# Mutating a minibinder against an ArsR-type helix-turn-helix protein

The starting design was a helical minibinder of 86 residues with no well-defined position on its target, an HTH arsR-type domain-containing protein from Methanosarcinaceae. All structures and outcomes here were predicted rather than measured, and experiments might show different effects on binding.

Target sequence: MLENSSRFKVYGYIKTKPGAYISEIVEQVGLDREIVKYHIKTLRAKKKIEAYRDGGKTRYFENLLIYNEDEKKVISALQNLTNKKIILEIMNENCNTNVALAQEIGVSRPTVSWYVKNLREAGLIMEIKEGKKVIYRINPAYELLIEKYISNFMEKTEPQPLTVMS

Starting binder: MLSEEDKREVRRLFAEAREALERGDALEFFRAMRRVRRIYRRAGIPSDEIFEYYRGELIELYERGTPEEFRAMGEEFIEEFAELMQ

Here is the predicted structure of the unmutated complex.
Amino acid sequence: MLENSSRFKVYGYIKTKPGAYISEIVEQVGLDREIVKYHIKTLRAKKKIEAYRDGGKTRYFENLLIYNEDEKKVISALQNLTNKKIILEIMNENCNTNVALAQEIGVSRPTVSWYVKNLREAGLIMEIKEGKKVIYRINPAYELLIEKYISNFMEKTEPQPLTVMS
Amino acid sequence: MLSEEDKREVRRLFAEAREALERGDALEFFRAMRRVRRIYRRAGIPSDEIFEYYRGELIELYERGTPEEFRAMGEEFIEEFAELMQ
């Protein structure tokens, strides 16, 4: 009963790709969706993984203390391409206003407003009044965590033993 | 490709980065080096691969290393970036 190589494939994927959606897991592991759901349920019951609600979708993380709540928040935000672009423009000091971000990213100002509102409510960026205008800044409390995850949230940085790369 | 004004600013930012390393201020260190990268980008000097390599190493040392290991790696980062200004 007890050993299931399919469950280890699901768990292994989540370990190497933190914050994955179920649809991503299904696609990459190559198992039937209902089988993946069963294994996720089992892994959650065993406290090997946990669910993190990101808007209307659920992301899965390895449970045992690899990721605290702040890390899951940052990883989840950076999985969204528009969030990542906004954060990078602010961190690189290229743009820090609604209108400049809209122009640089190529989306409407209301679209930027929506993303900025979500990022601000999550605590990842802040609004600061400078005279008559509002600028955006990375919240210093999250800046090092963002530095840690900004480049390689989708990258498979494998913790496997180093193979000779010759 | 760097103007004399840009070279002066880069040297000032390296001094800021060294001061941040001495007081263990990783955030101010990264901010200074990110500003150097911005100057290099405007001048067409390729620096992104070096920046990304050292960022990864320094974050690891910040979390799991000693302050001396972090400082040594940060100084190495400054030296590698300084060579790009040659």
């Amino acid at each position: 009963m007890l050993e299931n190589s399919s469950r280890f494939k699901v768990y292994g994927y989540i370990k190497t790709k933190p914050g994955a959606y179920i649809s991503e897991i299904v696609e990459q592991v190559g198992l039937d969706r209902e089988i993946v759901k069963y294994h996720i349920k089992t892994l959650r019951a065993k406290k090997k993984i946990e669910a993190y609600r990101d808007g209307g979708k659920t992301r899965y993380f390895e449970n045992l203390l690899i990721y605290n709540e702040d890390e899951k928040k940052v990883i989840s935000a950076l999985q969204n391409l528009t969030n990542k672009k906004i954060i990078l423009e602010i961190m690189n000091e290229n743009c820090n206003t609604n209108v400049a971000l809209a122009q640089e990213i190529g989306v409407s100002r209301p679209t930027v407003s929506w993303y900025v509102k979500n990022l601000r409510e999550a605590g990842l960026i802040m609004e600061i009044k400078e005279g008559k205008k509002v600028i955006y800044r990375i919240n210093p409390a999250y800046e090092l965590l963002i530095e840690k995850y900004i480049s390689n949230f989708m990258e498979k940085t494998e913790p496997q033993p180093l193979t000779v790369m010759s | 490709m760097l103007s004399e004004e840009d070279k002066r600013e880069v040297r000032r930012l390296f001094a800021e980065a060294r001061e941040a390393l001495e007081r263990g201020d990783a955030l101010e260190f990264f901010r200074a080096m990110r500003r150097v990268r911005r100057i290099y980008r405007r001048a067409g000097i390729p620096s992104d691969e070096i920046f990304e390599y050292y960022r990864g190493e320094l974050i690891e040392l910040y979390e799991r290393g000693t302050p001396e290991e972090f400082r040594a790696m940060g100084e190495e980062f400054i030296e590698e970036f300084a060579e790009l200004m040659q």

Each variant was made from, and compared with, the best design up to that point, called the parent.

## M to G at position 1

Changing M to G at position 1 made little difference to the calculation and was not kept. It removed the side chain at the binder's N-terminus, and the docking remained uncertain.

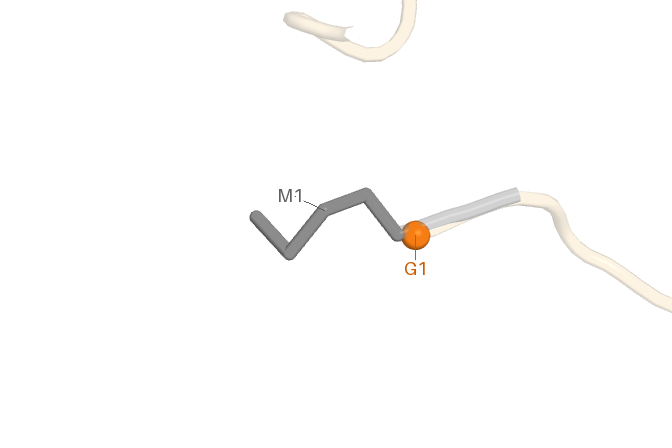
M to G at position 1, with the old side chain gray, the new one orange and no target residue (otherwise blue) near enough to draw. These views use one predicted model apiece and draw its polar contacts as dashes; only those that persist from model to model count as bonds in the text.

## I to F at position 59

The calculation favored I to F at position 59, which became the parent. The binder now had a defined pose, with F59 of helix 3 against target L144, E147 and K148. The broad ring probably covered the leucine and the aliphatic stems of its charged neighbors better than isoleucine could.

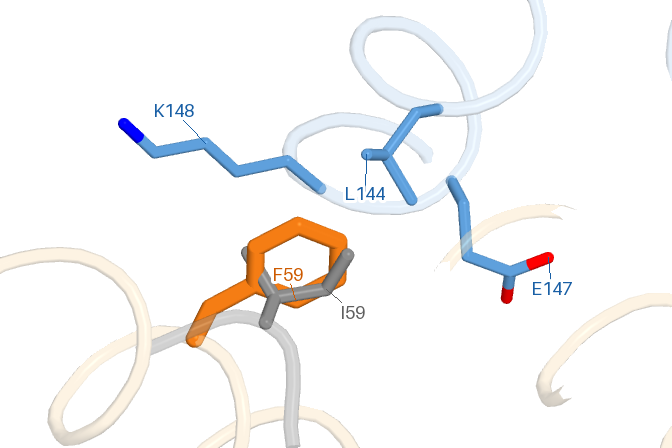
I to F at position 59, with target L144, E147 and K148.

## F to Y at position 51

F to Y at position 51 was also favored and carried forward. On helix 3, F51 had only grazed target E147, whereas Y51 lay against it and formed a hydrogen bond, a natural role for a hydroxyl beside a carboxylate. Binder R35 also settled against target E93.

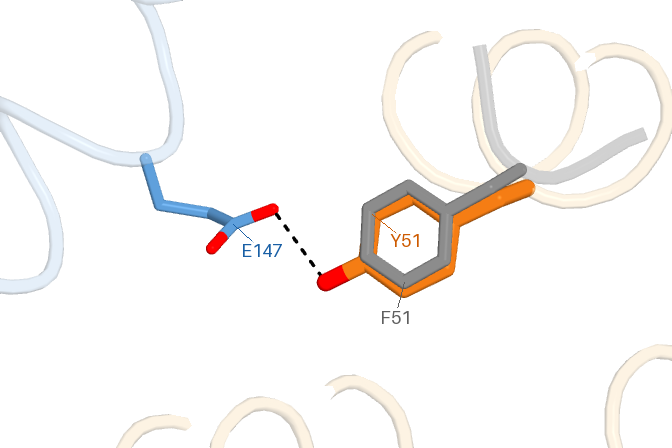
F to Y at position 51, with target E147.

## I to V at position 78

I to V at position 78 was strongly disfavored and dropped. I78, in helix 4, had made no lasting target contact, yet the variant could not be placed reliably. The contacts did not explain this; losing a methyl group may have loosened the binder's own core.

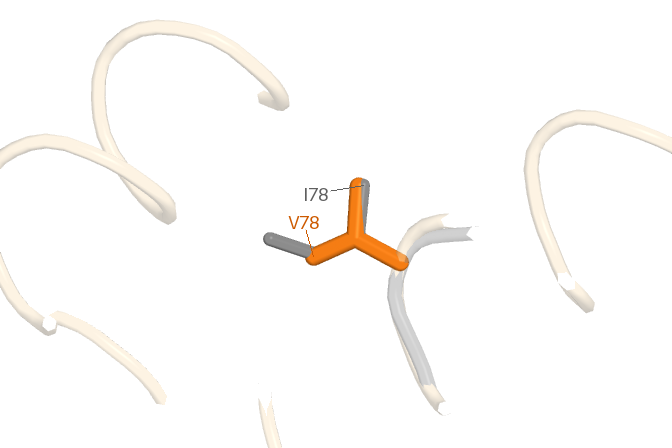
I to V at position 78, overlaid on the parent's pose, with no target residue nearby.

## S to T at position 3

The calculation was indifferent to S to T at position 3, so the parent stayed. The pose moved, but neither side chain in this loop engaged the target consistently.

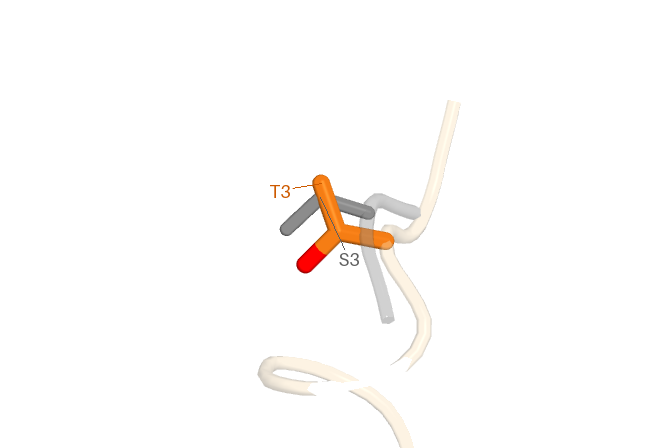
S to T at position 3, with no target residue nearby.

## R to M at position 34 and R to S at position 37

Together, R to M at position 34 and R to S at position 37 were heavily disfavored and discarded. From helix 2, R34 had rested on target M91, hydrogen-bonded to its backbone and formed salt bridges with E143 and E147. Binder R37 had hydrogen-bonded to target N92. Without these charged donors the docking became uncertain, though neither loss could be singled out.

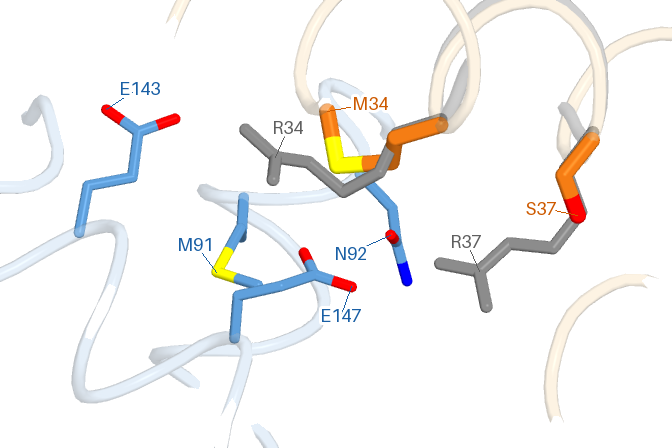
R to M at position 34 and R to S at position 37, overlaid on the parent's pose, with target M91, N92, E143 and E147.

## Y to R at position 62 and E to D at position 63

Pairing Y to R at position 62 with E to D at position 63 was favored, giving a new parent. In helix 3, R62 brushed target L144 as Y62 had, and the shorter D63 kept the salt bridge to target K148. The contacts revealed neither why the pair helped nor which mutation mattered.

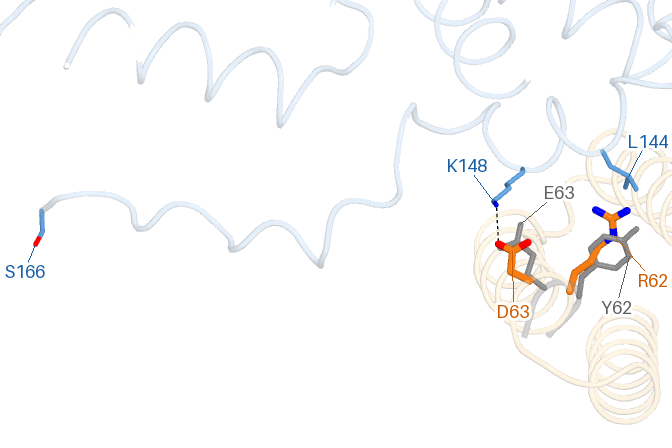
Y to R at position 62 and E to D at position 63, with target L144, K148 and S166.

## R to H at position 64

R to H at position 64 came out about level with the parent and was not adopted. Neither residue made a persistent target contact from this spot on helix 3.

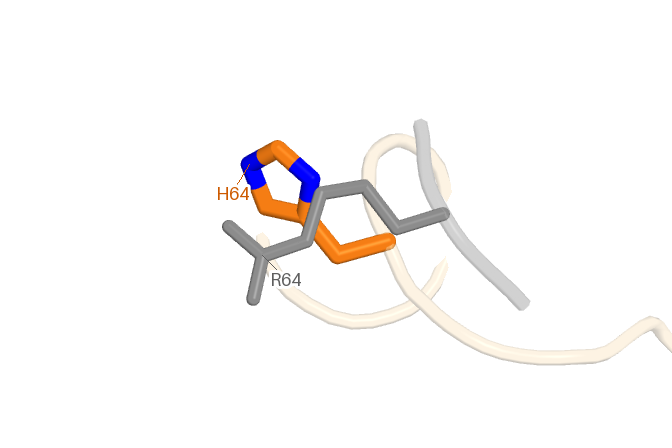
R to H at position 64, with no target residue nearby.

## R to N at position 41 and E to Q at position 69

R to N at position 41 with E to Q at position 69 was neither favored nor disfavored, and the parent stood. The pose shifted, and a glancing contact from R41 in helix 2 to target N92 vanished, apparently at little cost. Position 69, in helix 4, stayed outside the interface.

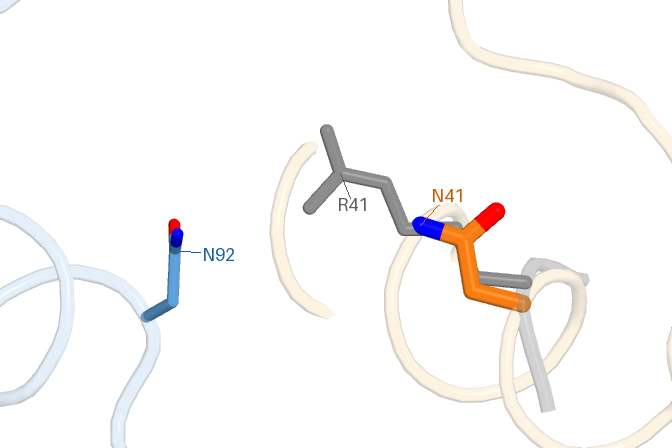
R to N at position 41, with target N92.

## F to I at position 59 and I to V at position 78

The calculation strongly disfavored F to I at position 59 combined with I to V at position 78, and neither was kept. In an altered pose, I59 still met target K148 but lacked the ring's contacts with L144 and E147. V78 had no stable target contact but had been costly alone, so both mutations may have contributed.

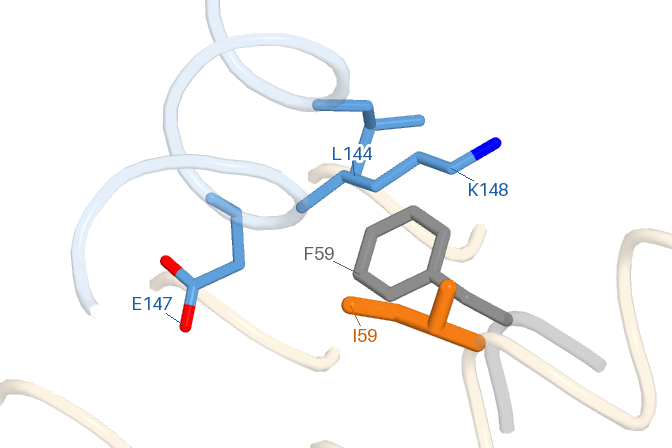
F to I at position 59, with target L144, E147 and K148.

## E to D at position 52 and E to R at position 76

The variant with E to D at position 52 and E to R at position 76 was favored and became the parent. In helix 3, a hydrogen bond from E52 to target S151 gave way to a light touch, while position 76 in helix 4 remained off the interface. These contacts did not account for the gain. Reduced negative charge might have suited the glutamate-rich site, but neither mutation was tested alone.

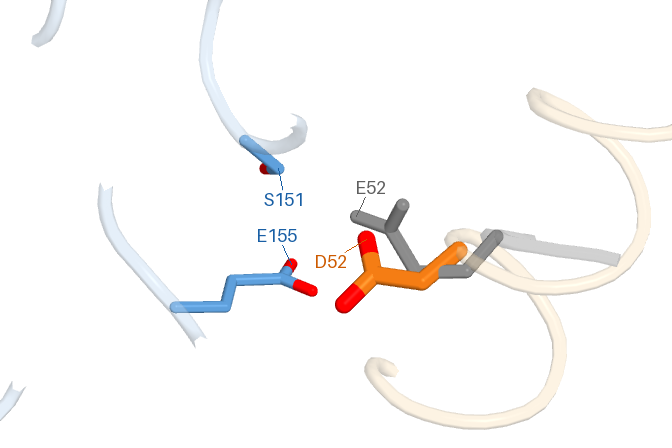
E to D at position 52, with target S151 and E155.

## L to F at position 27

L to F at position 27 was sharply disfavored and set aside. L27, in helix 2, had sat against target E143 and L144; the ring kept E143 but traded L144 for P140. Binder R34 replaced R31 in packing against target E143 and lost its hydrogen bond to the M91 backbone. The extra bulk seemed to disturb the nearby arginines.

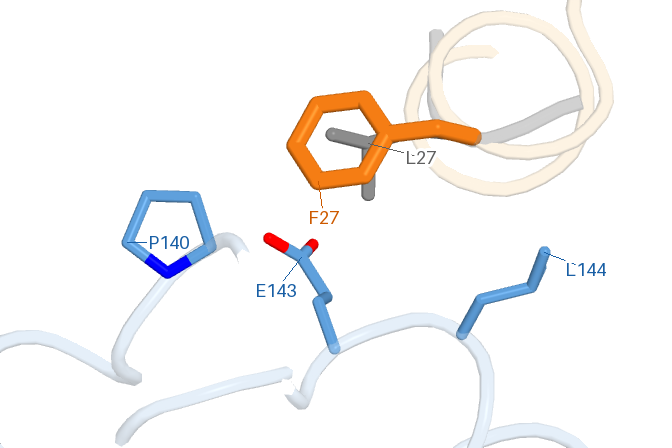
L to F at position 27, with target P140, E143 and L144.

## L to H at position 27 and D to Q at position 52

The calculation disfavored L to H at position 27 with D to Q at position 52, leaving the parent in place. H27 kept the leucine's contacts and added a hydrogen bond to target E143, but binder R31 again lost its packing there. Q52, like D52, only skimmed target S151. Histidine may have competed with R31, although the pairing left the cause open.

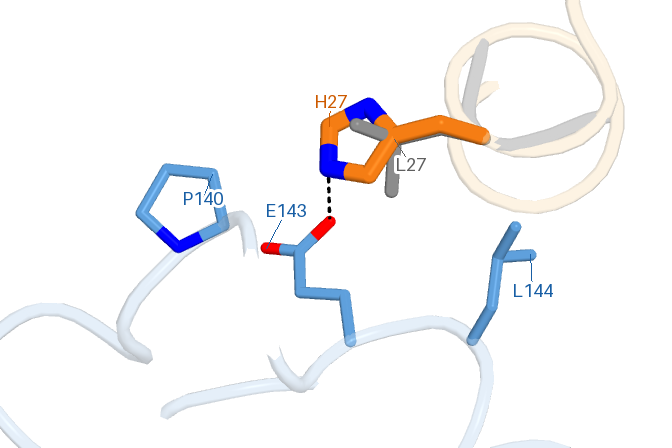
L to H at position 27, with target P140, E143 and L144.

## R to K at position 34 and R to Q at position 37

R to K at position 34 plus R to Q at position 37 was disfavored by a wide margin and not retained. K34 kept contact with target M91 and the salt bridge to E147, but lost the backbone hydrogen bond and the bridge to E143. Q37 no longer held target N92, whose backbone gained a hydrogen bond from binder R38. A single ammonium group probably could not serve as many partners as arginine's broad guanidinium, though the shorter Q37 may also have mattered.

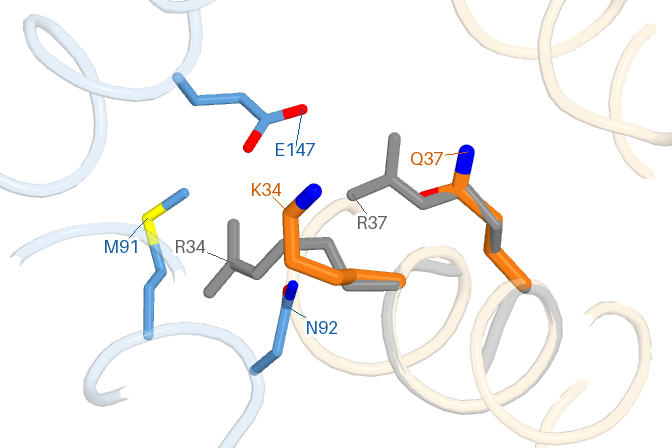
R to K at position 34 and R to Q at position 37, with the parent overlaid on the variant's pose beside target M91, N92 and E147.

## R to Y at positions 31 and 35

R to Y at both positions 31 and 35 was strongly disfavored, so the arginines stayed. On helix 2, R31 had lain against target E143 and R35 against target E93, each forming a salt bridge. The variant had no dependable pose, plausibly because neutral rings could not replace that charge pairing.

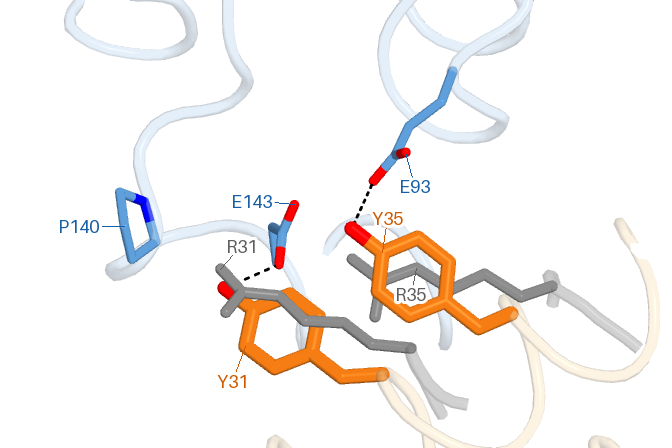
R to Y at positions 31 and 35, with target E93, P140 and E143.

## D to N at position 52

D to N at position 52 left the calculated outcome essentially unchanged and was not taken up. The faint contact with target S151 disappeared, as did the salt bridge from binder R38 to target E93, suggesting that neither was critical.

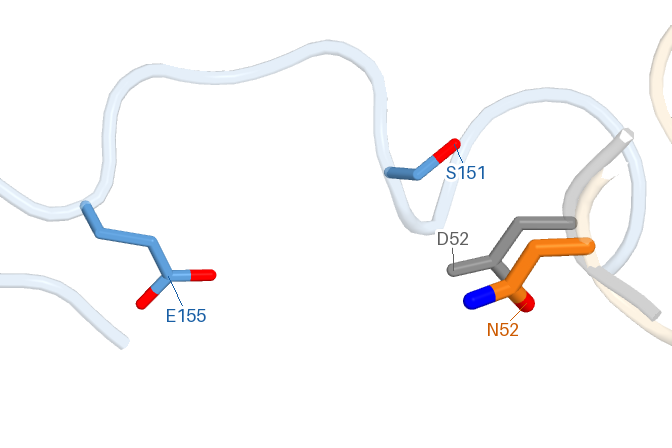
D to N at position 52, with target S151 and E155.

## The final design

The best design carried F to Y at position 51, E to D at 52, I to F at 59, Y to R at 62, E to D at 63 and E to R at 76. The calculation strongly favored it over the start and predicted its interface with confidence.

Final binder: MLSEEDKREVRRLFAEAREALERGDALEFFRAMRRVRRIYRRAGIPSDEIYDYYRGELFELRDRGTPEEFRAMGERFIEEFAELMQ

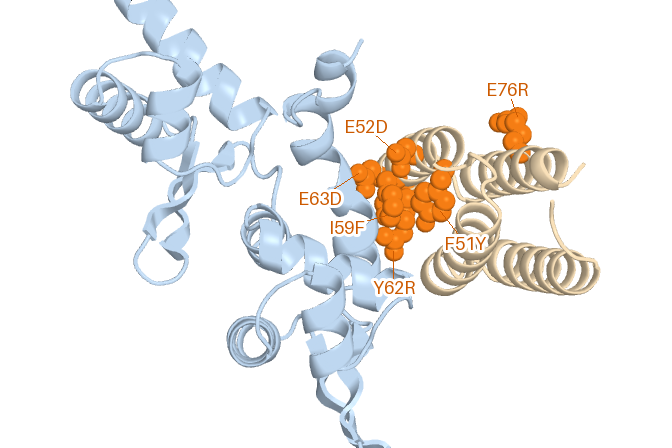
The final complex, with the target pale blue, the binder pale orange and side chains that differ from the start as orange spheres.

## What this target wants from a binder

The predictions favored a small hydrophobic center bordered by complementary charges, presented by binder helices 2 and 3. Binder A26, L27, F30 and F59 gathered around target L144. Phenylalanine was preferred to isoleucine at 59, but leucine to phenylalanine at 27, so the value of a ring depended on its position.

Around that center, the preferred designs offered arginines at 31, 34, 35 and 37 to target E143, E147 and the stretch from M91 to E93, with binder R38 in an apparently lesser role. Helix 3 supplied a hydrogen-bonding tyrosine at 51 for target E147 and an acidic residue at 63 for target K148. Binder R55 engaged target E147 and S151 but, like A26 and F30, was never varied.

The predictions argued against replacing the arginine pairs at 31 and 35 or 34 and 37, adding bulk at 27, or shortening I78 to valine, even though that residue lay outside the modelled interface.